The starting design is an antibody Fv set against the strands and neighbouring loops of a Stenotrophomonas protein containing a transcriptional coactivator p15 (PC4) C-terminal domain.

Target sequence: MFEYQDWTFNANGRTLVARVELDGDGGGTINRYRLTPGPAQSGLCIKVASQEEAAKRLETEVEKLLGPEW

Starting design: VH: EVQLVQSGAEVKKPGASVKVSCKASGYTFTNHDMHWVRQAPGQGLEWIGGIVPVTGSAKYRQKFQGRVTMTADTSTSTVYMELSSLRSEDTAVYYCAREYDSDISEYFYLALDVWGQGTLVTVSS VL: DVQVTQSPSSLSASVGDRVTITCRSSQSPNPPNLIYSLSWYLHKPGKAPQLLIYEVSYRFSGVPDRFSGSGSGTDFTLTISSLQPEDFATYYCMQGTNMNGTFGQGTKVEIK

Co-folded model of the target and the binder:
């Protein structure tokens, strides 16, 4: 049985929150995230090995969505 | 229009299984988790479990663990709940309900914004 | 295991009355992902439940402003400021996050 957590990160003065299905080894699969406040980006299967990797990956995803000066 | 349409009423004998379907429309099926909730006659609402349609992963209330299976078919935008080893206490209306996607908080809190019409499952000898 | 206790189990009221329903959670508020984890539902016989309030105090789209939610810690309240004929129903709270939900046992609001 899997467990979920919400992981939060501060970036550019805003909060990213991700819902992560944990893998038991410090990483997991991000199935949705939100730059708070704002709509969630859902339907995702982003595999990450750690919270640090998640933060870097999500900053990249936000940059794709909103551009480099988000 | 967002809709969840469930399969019709079922009558089962003790020991049998039932599989209830919930077809979603009007939104991107994989963007919202789906939950199942039941209400037995004269009782309150009881959360059974939920499923992540994009991964197929499901989590169940401990009392149902081992008797319930939830699956999702993304090609038909349909979620299923199968409950086995039925007992008379399982007589209830079963609802599927979509997880609400709030845009205002720093966490993902569970709320159920769209509900199916309900499926009566009657277990009697 | 989280337990959610709703009170009262039932009440009788007249149109225009102010109605207050409470929920108490057994779960500590220390984990920050649980602080705002409570939602409220209205349920009428023969119909599906309807979401009224999410994240303690936010009204769901289309819900009249006579419905309000508040709470902190383990204690949460739904208030109906002036009861209307369509508000006679059973009300449930639910505490939930991380693919896990627990309903209170319900409060039936009946016409006096």

The structures and binding effects described here, however plausible, are computed predictions rather than measurements. Numbering is sequential along each chain; binder residues are marked VH or VL, and unmarked residues belong to the target.

CDR-H3 supplies much of the contact. VH Phe108 lies across Asp6, Val17 to Arg19 and Arg32 to Arg34. Acidic side chains form salt bridges with the target's arginines: VH Asp33 with Arg19 and Arg32, VH Glu99 with Arg19, and VH Asp101 with Arg34. CDR-H2 meets Phe2, Tyr4, Glu21 and Gly43, while CDR-L3 also rests against Tyr4.

Each mutant is made from, and compared with, the template, meaning the best design so far.

## Mutant 1: VH 108

With VH Phe108→Met, the modelled interface deteriorates sharply. Phenylalanine covers a broad patch of the target's strands, whereas the mutant has no reliable placement. Methionine is also hydrophobic, but its flexible chain probably cannot replace a flat ring.

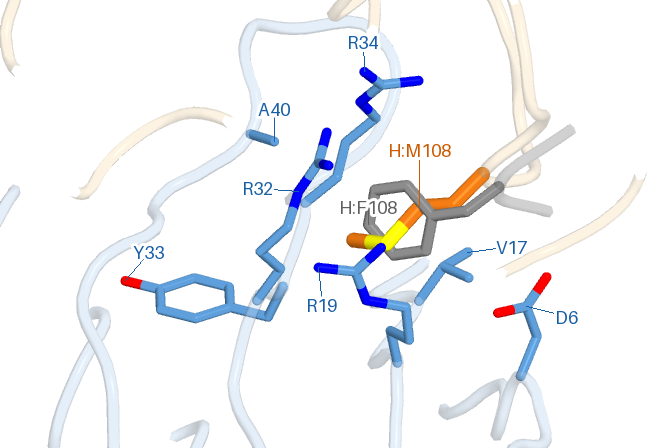
VH Phe108→Met, with the old side chain gray, the new one orange, and target residues including Val17, Arg19 and Arg32 blue. Dashes in these pictures mark polar contacts in a single prediction; only those that persist from model to model count as bonds in the text.

## Mutant 2: VH 108

VH Phe108→Leu makes the modelled interface deteriorate severely as well. The ring's contacts again give way to an uncertain pose, suggesting that this patch needs aromatic shape as well as hydrophobicity.

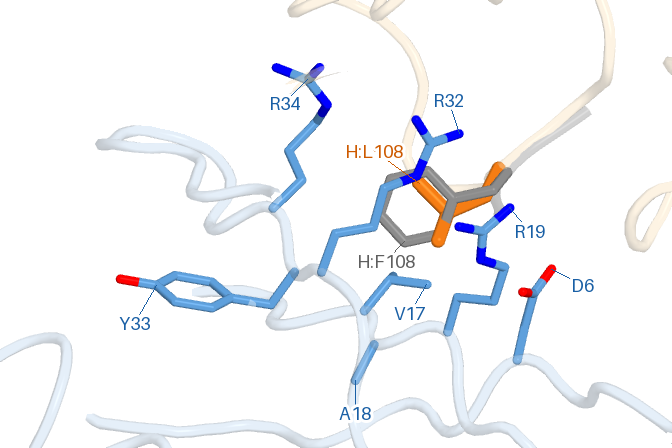
VH Phe108→Leu beside Val17, Arg19, Arg32 and Arg34.

## Mutant 3: VH 33, 57 and 107

Under VH Asp33→Val/Ser57→Val/Tyr107→Asn, the modelled interface deteriorates greatly. The substitutions remove the charge paired with Arg19 and Arg32, the hydroxyl bonded to Glu21 and the ring against Asp6. No dependable pose emerges, and their effects cannot be separated.

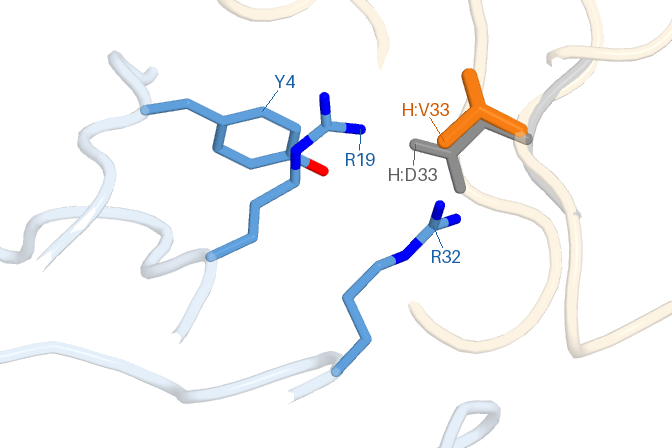
VH Asp33→Val near Tyr4, Arg19 and Arg32, with the mutant overlaid on the template's pose.

## Mutant 4: VH 55, 57 and 105

VH Thr55→Ser/Ser57→Tyr/Ser105→Arg brings a large deterioration in the modelled interface. In the template, VH Thr55 grazes Glu21 and Cys45, VH Ser57 bonds to Glu21, and VH Ser105 makes backbone hydrogen bonds with Arg34 and Thr36. Bulky replacements for the serines may crowd these sites, but the new pose is too uncertain to tell.

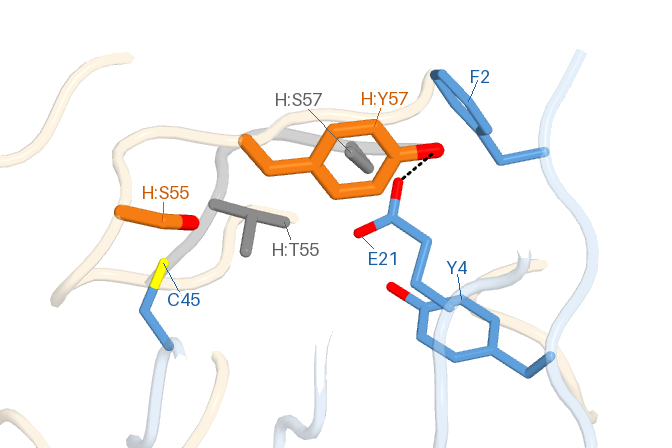
VH Thr55→Ser/Ser57→Tyr with Phe2, Tyr4, Glu21 and Cys45.

## Mutant 5: VH 57

With VH Ser57→Phe alone, the modelled interface deteriorates. Serine fits against Phe2 and hydrogen-bonds to Glu21; the mutant cannot be placed with confidence. A small hydroxyl-bearing side chain probably suits this spot better than a ring.

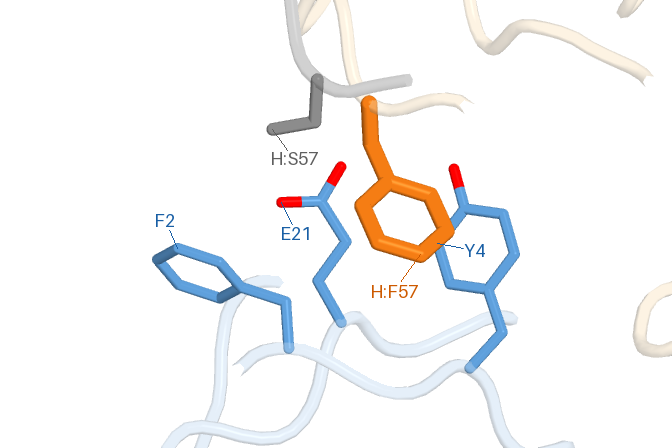
VH Ser57→Phe beside Phe2, Tyr4 and Glu21.

## Mutant 6: VH 32, 107 and 108

After VH His32→Leu/Tyr107→Val/Phe108→Gly, the modelled interface deteriorates steeply. The histidine only brushes Arg32, but the aromatic residues cover Asp6 and the adjoining strands. Losing their rings plausibly explains why no clear pose remains, although no substitution is isolated here.

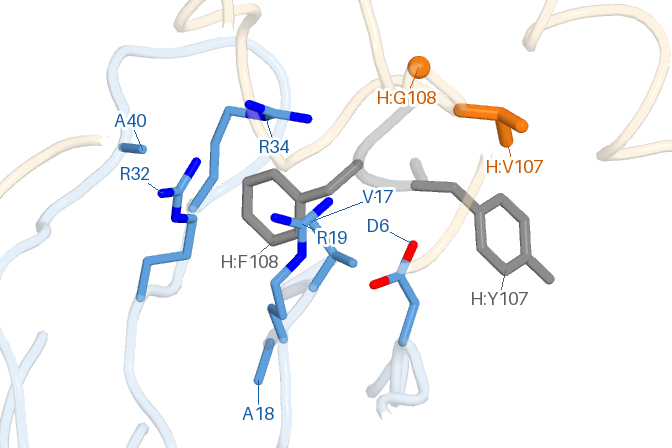
VH Tyr107→Val/Phe108→Gly overlaid on the template's pose, near Asp6, Val17, Arg19 and Arg34.

## Mutant 7: VH 110

VH Leu110→Glu improves the modelled interface. Leucine has no lasting contact with the target, while glutamate forms a salt bridge with Arg19. Nearby, VH Thr55 gains a hydrogen bond to Glu21, though backbone hydrogen bonds with Ser42 and Thr36 are lost. The new charge pair appears to outweigh these losses, and this mutant becomes the template.

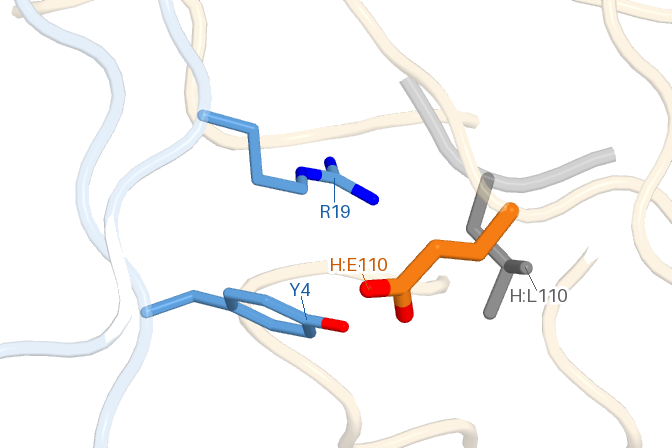
VH Leu110→Glu with Tyr4 and Arg19.

## Mutant 8: VL 98

With VL Asn98→Trp, the modelled interface improves. Asparagine in this CDR-L3 position touches Tyr4; tryptophan keeps that contact and extends to Gln5. Its broad ring presumably buries more of this strand, offsetting a lost backbone hydrogen bond between VH Asp103 and Gly38. The substitution is carried forward.

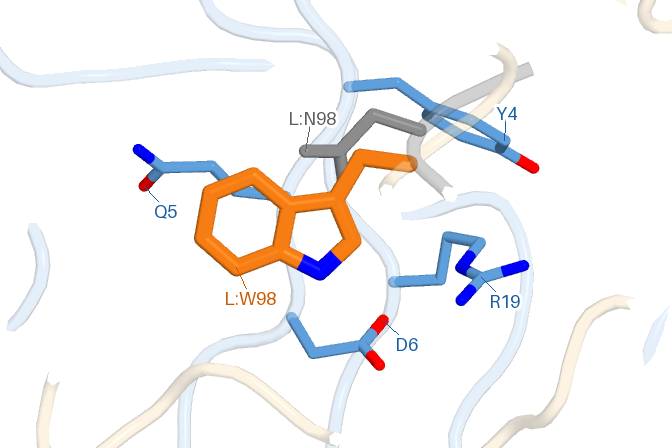
VL Asn98→Trp beside Tyr4, Gln5, Asp6 and Arg19.

## Mutant 9: VH 101, 105 and 108

VH Asp101→Asn/Ser105→Tyr/Phe108→Arg causes the modelled interface to deteriorate drastically. The acid paired with Arg34 and the central ring both disappear, and a serine skimming Arg34 becomes bulky. Adding positive charge among the target's arginines is probably unfavorable, but there is no trustworthy pose to confirm it.

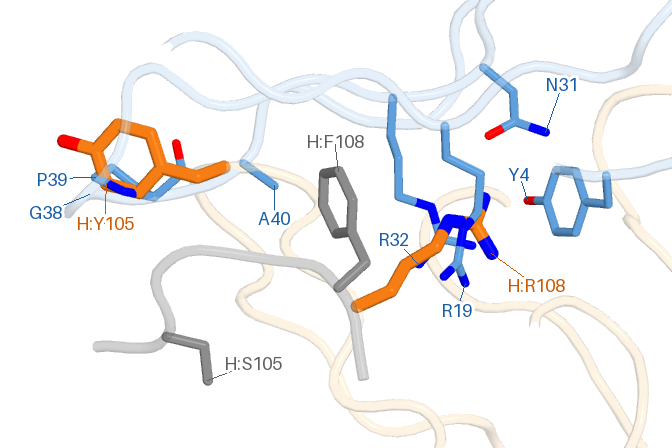
VH Ser105→Tyr/Phe108→Arg overlaid on the template's pose, near Arg19, Arg32, Gly38 and Pro39.

## Mutant 10: VL 35

VL Ile35→Leu leaves the modelled interface essentially unchanged. Neither isomer holds a contact with the target from this CDR-L1 position, although the backbone bond between VH Asp103 and Gly38 returns. The template stays as it is.

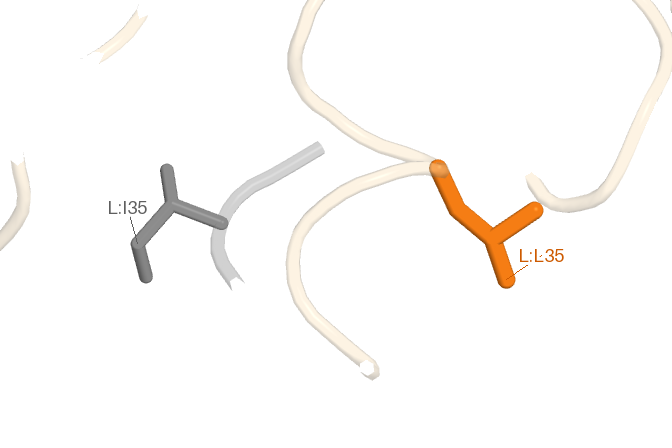
VL Ile35→Leu, with the template overlaid on the mutant's pose and no target residue close enough to draw.

## Mutant 11: VH 52, VL 35 and VL 56

Combining VH Val52→Thr with VL Ile35→Leu/Val56→Ala improves the modelled interface. VH Val52 rests on Phe2 and Tyr4; threonine, similar in shape but polar, hydrogen-bonds to Tyr4 and touches the target's Asn31. VH Ser57 and VH Lys59 also gain contacts with Tyr4, while VH Asp33 loses its bond to Tyr4 and VH Glu99 its bridge to Arg19.

Neither VL position steadily contacts the target, so the threonine is a plausible contributor, but its effect is not isolated. All three substitutions enter the template.

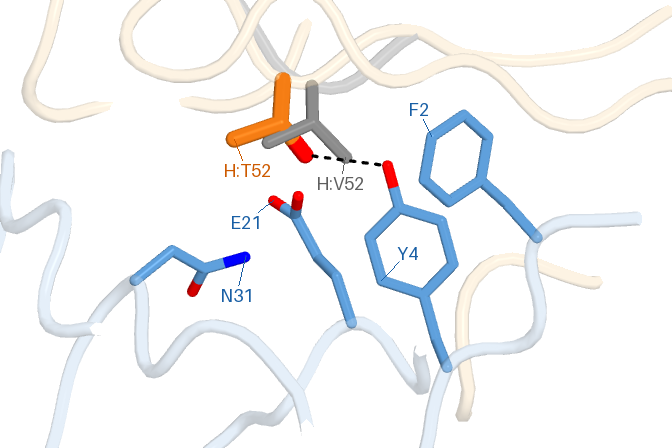
VH Val52→Thr with the target's Phe2, Tyr4, Glu21 and Asn31.

## Mutant 12: VH 52

With VH Thr52→Asn, the modelled interface deteriorates sharply. Asparagine keeps neither the bond to Tyr4 nor the contact with the target's Asn31, and VH Ser57 and VH Lys59 also release Tyr4. Polarity alone seems insufficient; the compact, branched shape shared by valine and threonine probably matters.

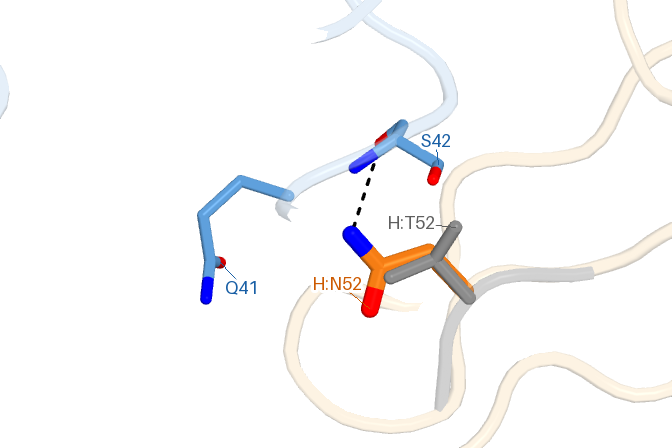
VH Thr52→Asn near Gln41 and Ser42, with the template overlaid on the mutant's pose.

## Mutant 13: VH 105

VH Ser105→Gln produces a severe deterioration of the modelled interface. The backbone hydrogen bond at this position moves from Arg34 to Thr36, and the binder shifts, taking VH Thr52 from Tyr4 toward Ser42 and Gly43. A small residue may be needed to keep CDR-H3 seated, consistent with the earlier arginine and tyrosine mutants.

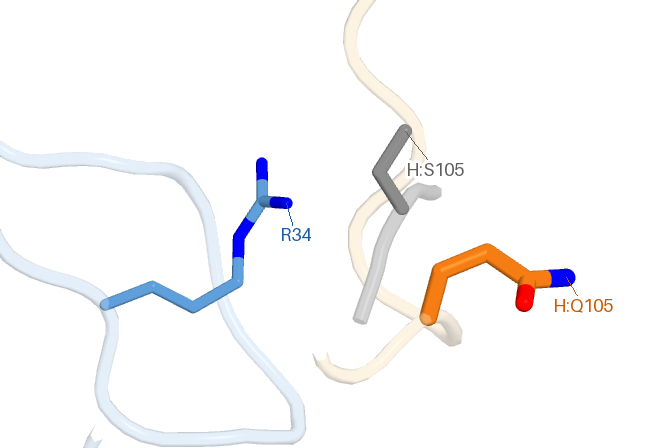
VH Ser105→Gln beside Arg34.

## Mutant 14: VH 33

Following VH Asp33→Ser, the modelled interface deteriorates greatly. Aspartate forms a salt bridge with Arg32, which neutral serine cannot do, and the pose becomes uncertain. This suggests that the charge is important, as does the earlier mutant carrying valine here.

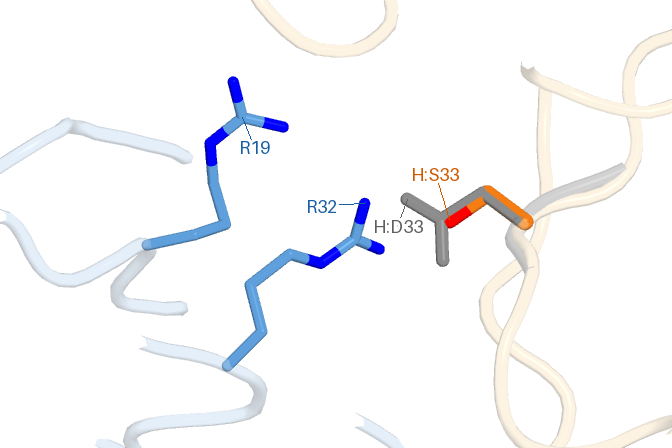
VH Asp33→Ser overlaid on the template's pose, with Arg19 and Arg32.

## Mutant 15: VH 54, VH 100 and VL 36

With VH Val54→Ser/Tyr100→Phe and VL Tyr36→Gly, the modelled interface improves. Valine lies against Gly43 and Leu44; serine stays against Gly43 and hydrogen-bonds to the backbone of Leu44. A hydroxyl may suit this loop's exposed peptide groups. The other positions make no persistent target contact before or after, but could act indirectly. All three substitutions are kept.

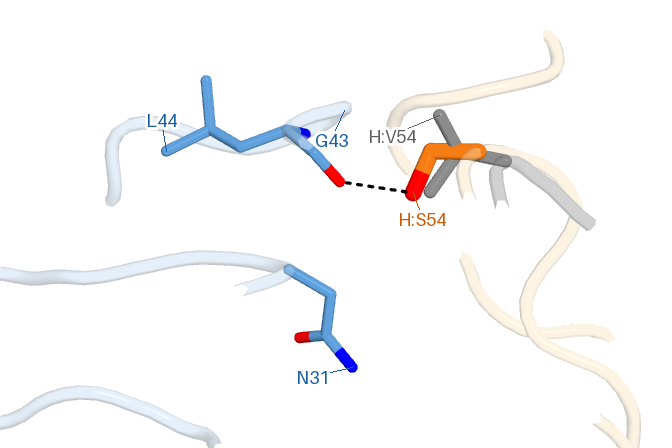
VH Val54→Ser with the target's Asn31, Gly43 and Leu44.

## Mutant 16: VL 96

VL Gly96→Asp makes the modelled interface deteriorate steeply. Neither residue engages the target steadily, though VH Ser105 loses its backbone hydrogen bond with Arg34. The contacts do not explain so large an effect; the added side chain may disturb neighbouring loops. The template keeps glycine.

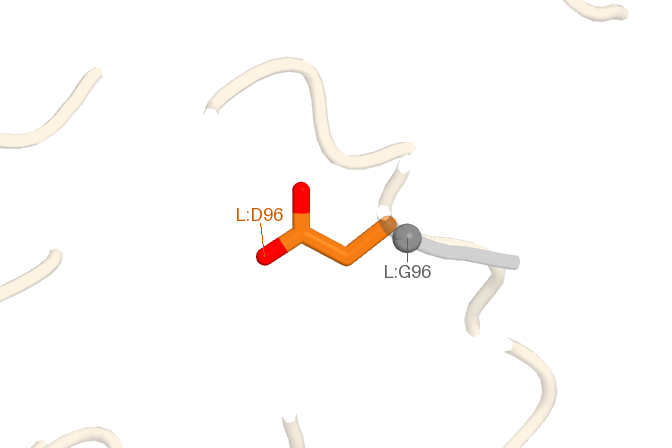
VL Gly96→Asp, with no target residue near enough to show.

## What the predictions favor

The best design is mutant 15, whose modelled interface is confidently placed and greatly improved over the start. It carries VH Val52→Thr/Val54→Ser/Tyr100→Phe/Leu110→Glu and VL Ile35→Leu/Tyr36→Gly/Val56→Ala/Asn98→Trp.

Final design: VH: EVQLVQSGAEVKKPGASVKVSCKASGYTFTNHDMHWVRQAPGQGLEWIGGITPSTGSAKYRQKFQGRVTMTADTSTSTVYMELSSLRSEDTAVYYCAREFDSDISEYFYEALDVWGQGTLVTVSS VL: DVQVTQSPSSLSASVGDRVTITCRSSQSPNPPNLLGSLSWYLHKPGKAPQLLIYEASYRFSGVPDRFSGSGSGTDFTLTISSLQPEDFATYYCMQGTWMNGTFGQGTKVEIK

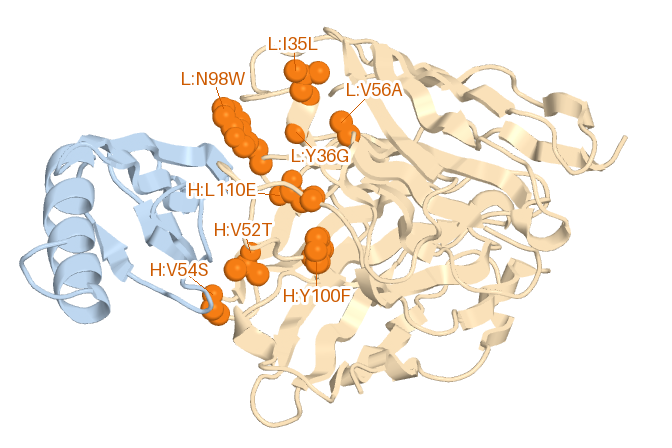
The final complex, with the target pale blue, the binder pale orange and side chains that differ from the start as orange spheres.

The predictions favor an aromatic anchor surrounded by acids. VH Phe108 covers the target's strands, while VH Asp33 and VH Glu99 pair with Arg32, VH Asp101 with Arg34, and VH Glu110 with Arg19. Around Tyr4, they favor a broad ring at VL 98 and a compact, branched residue at VH 52. Small hydroxyl-bearing residues suit VH 57 beside Glu21 and possibly VH 54 beside Leu44, although the gains involving VH 52 and VH 54 come only in combinations.

The changes to avoid, by these predictions, are replacing the VH 108 ring even with another hydrophobic chain, neutralizing VH 33, placing asparagine at VH 52, enlarging the serines at VH 57 and VH 105, and putting aspartate in place of VL Gly96.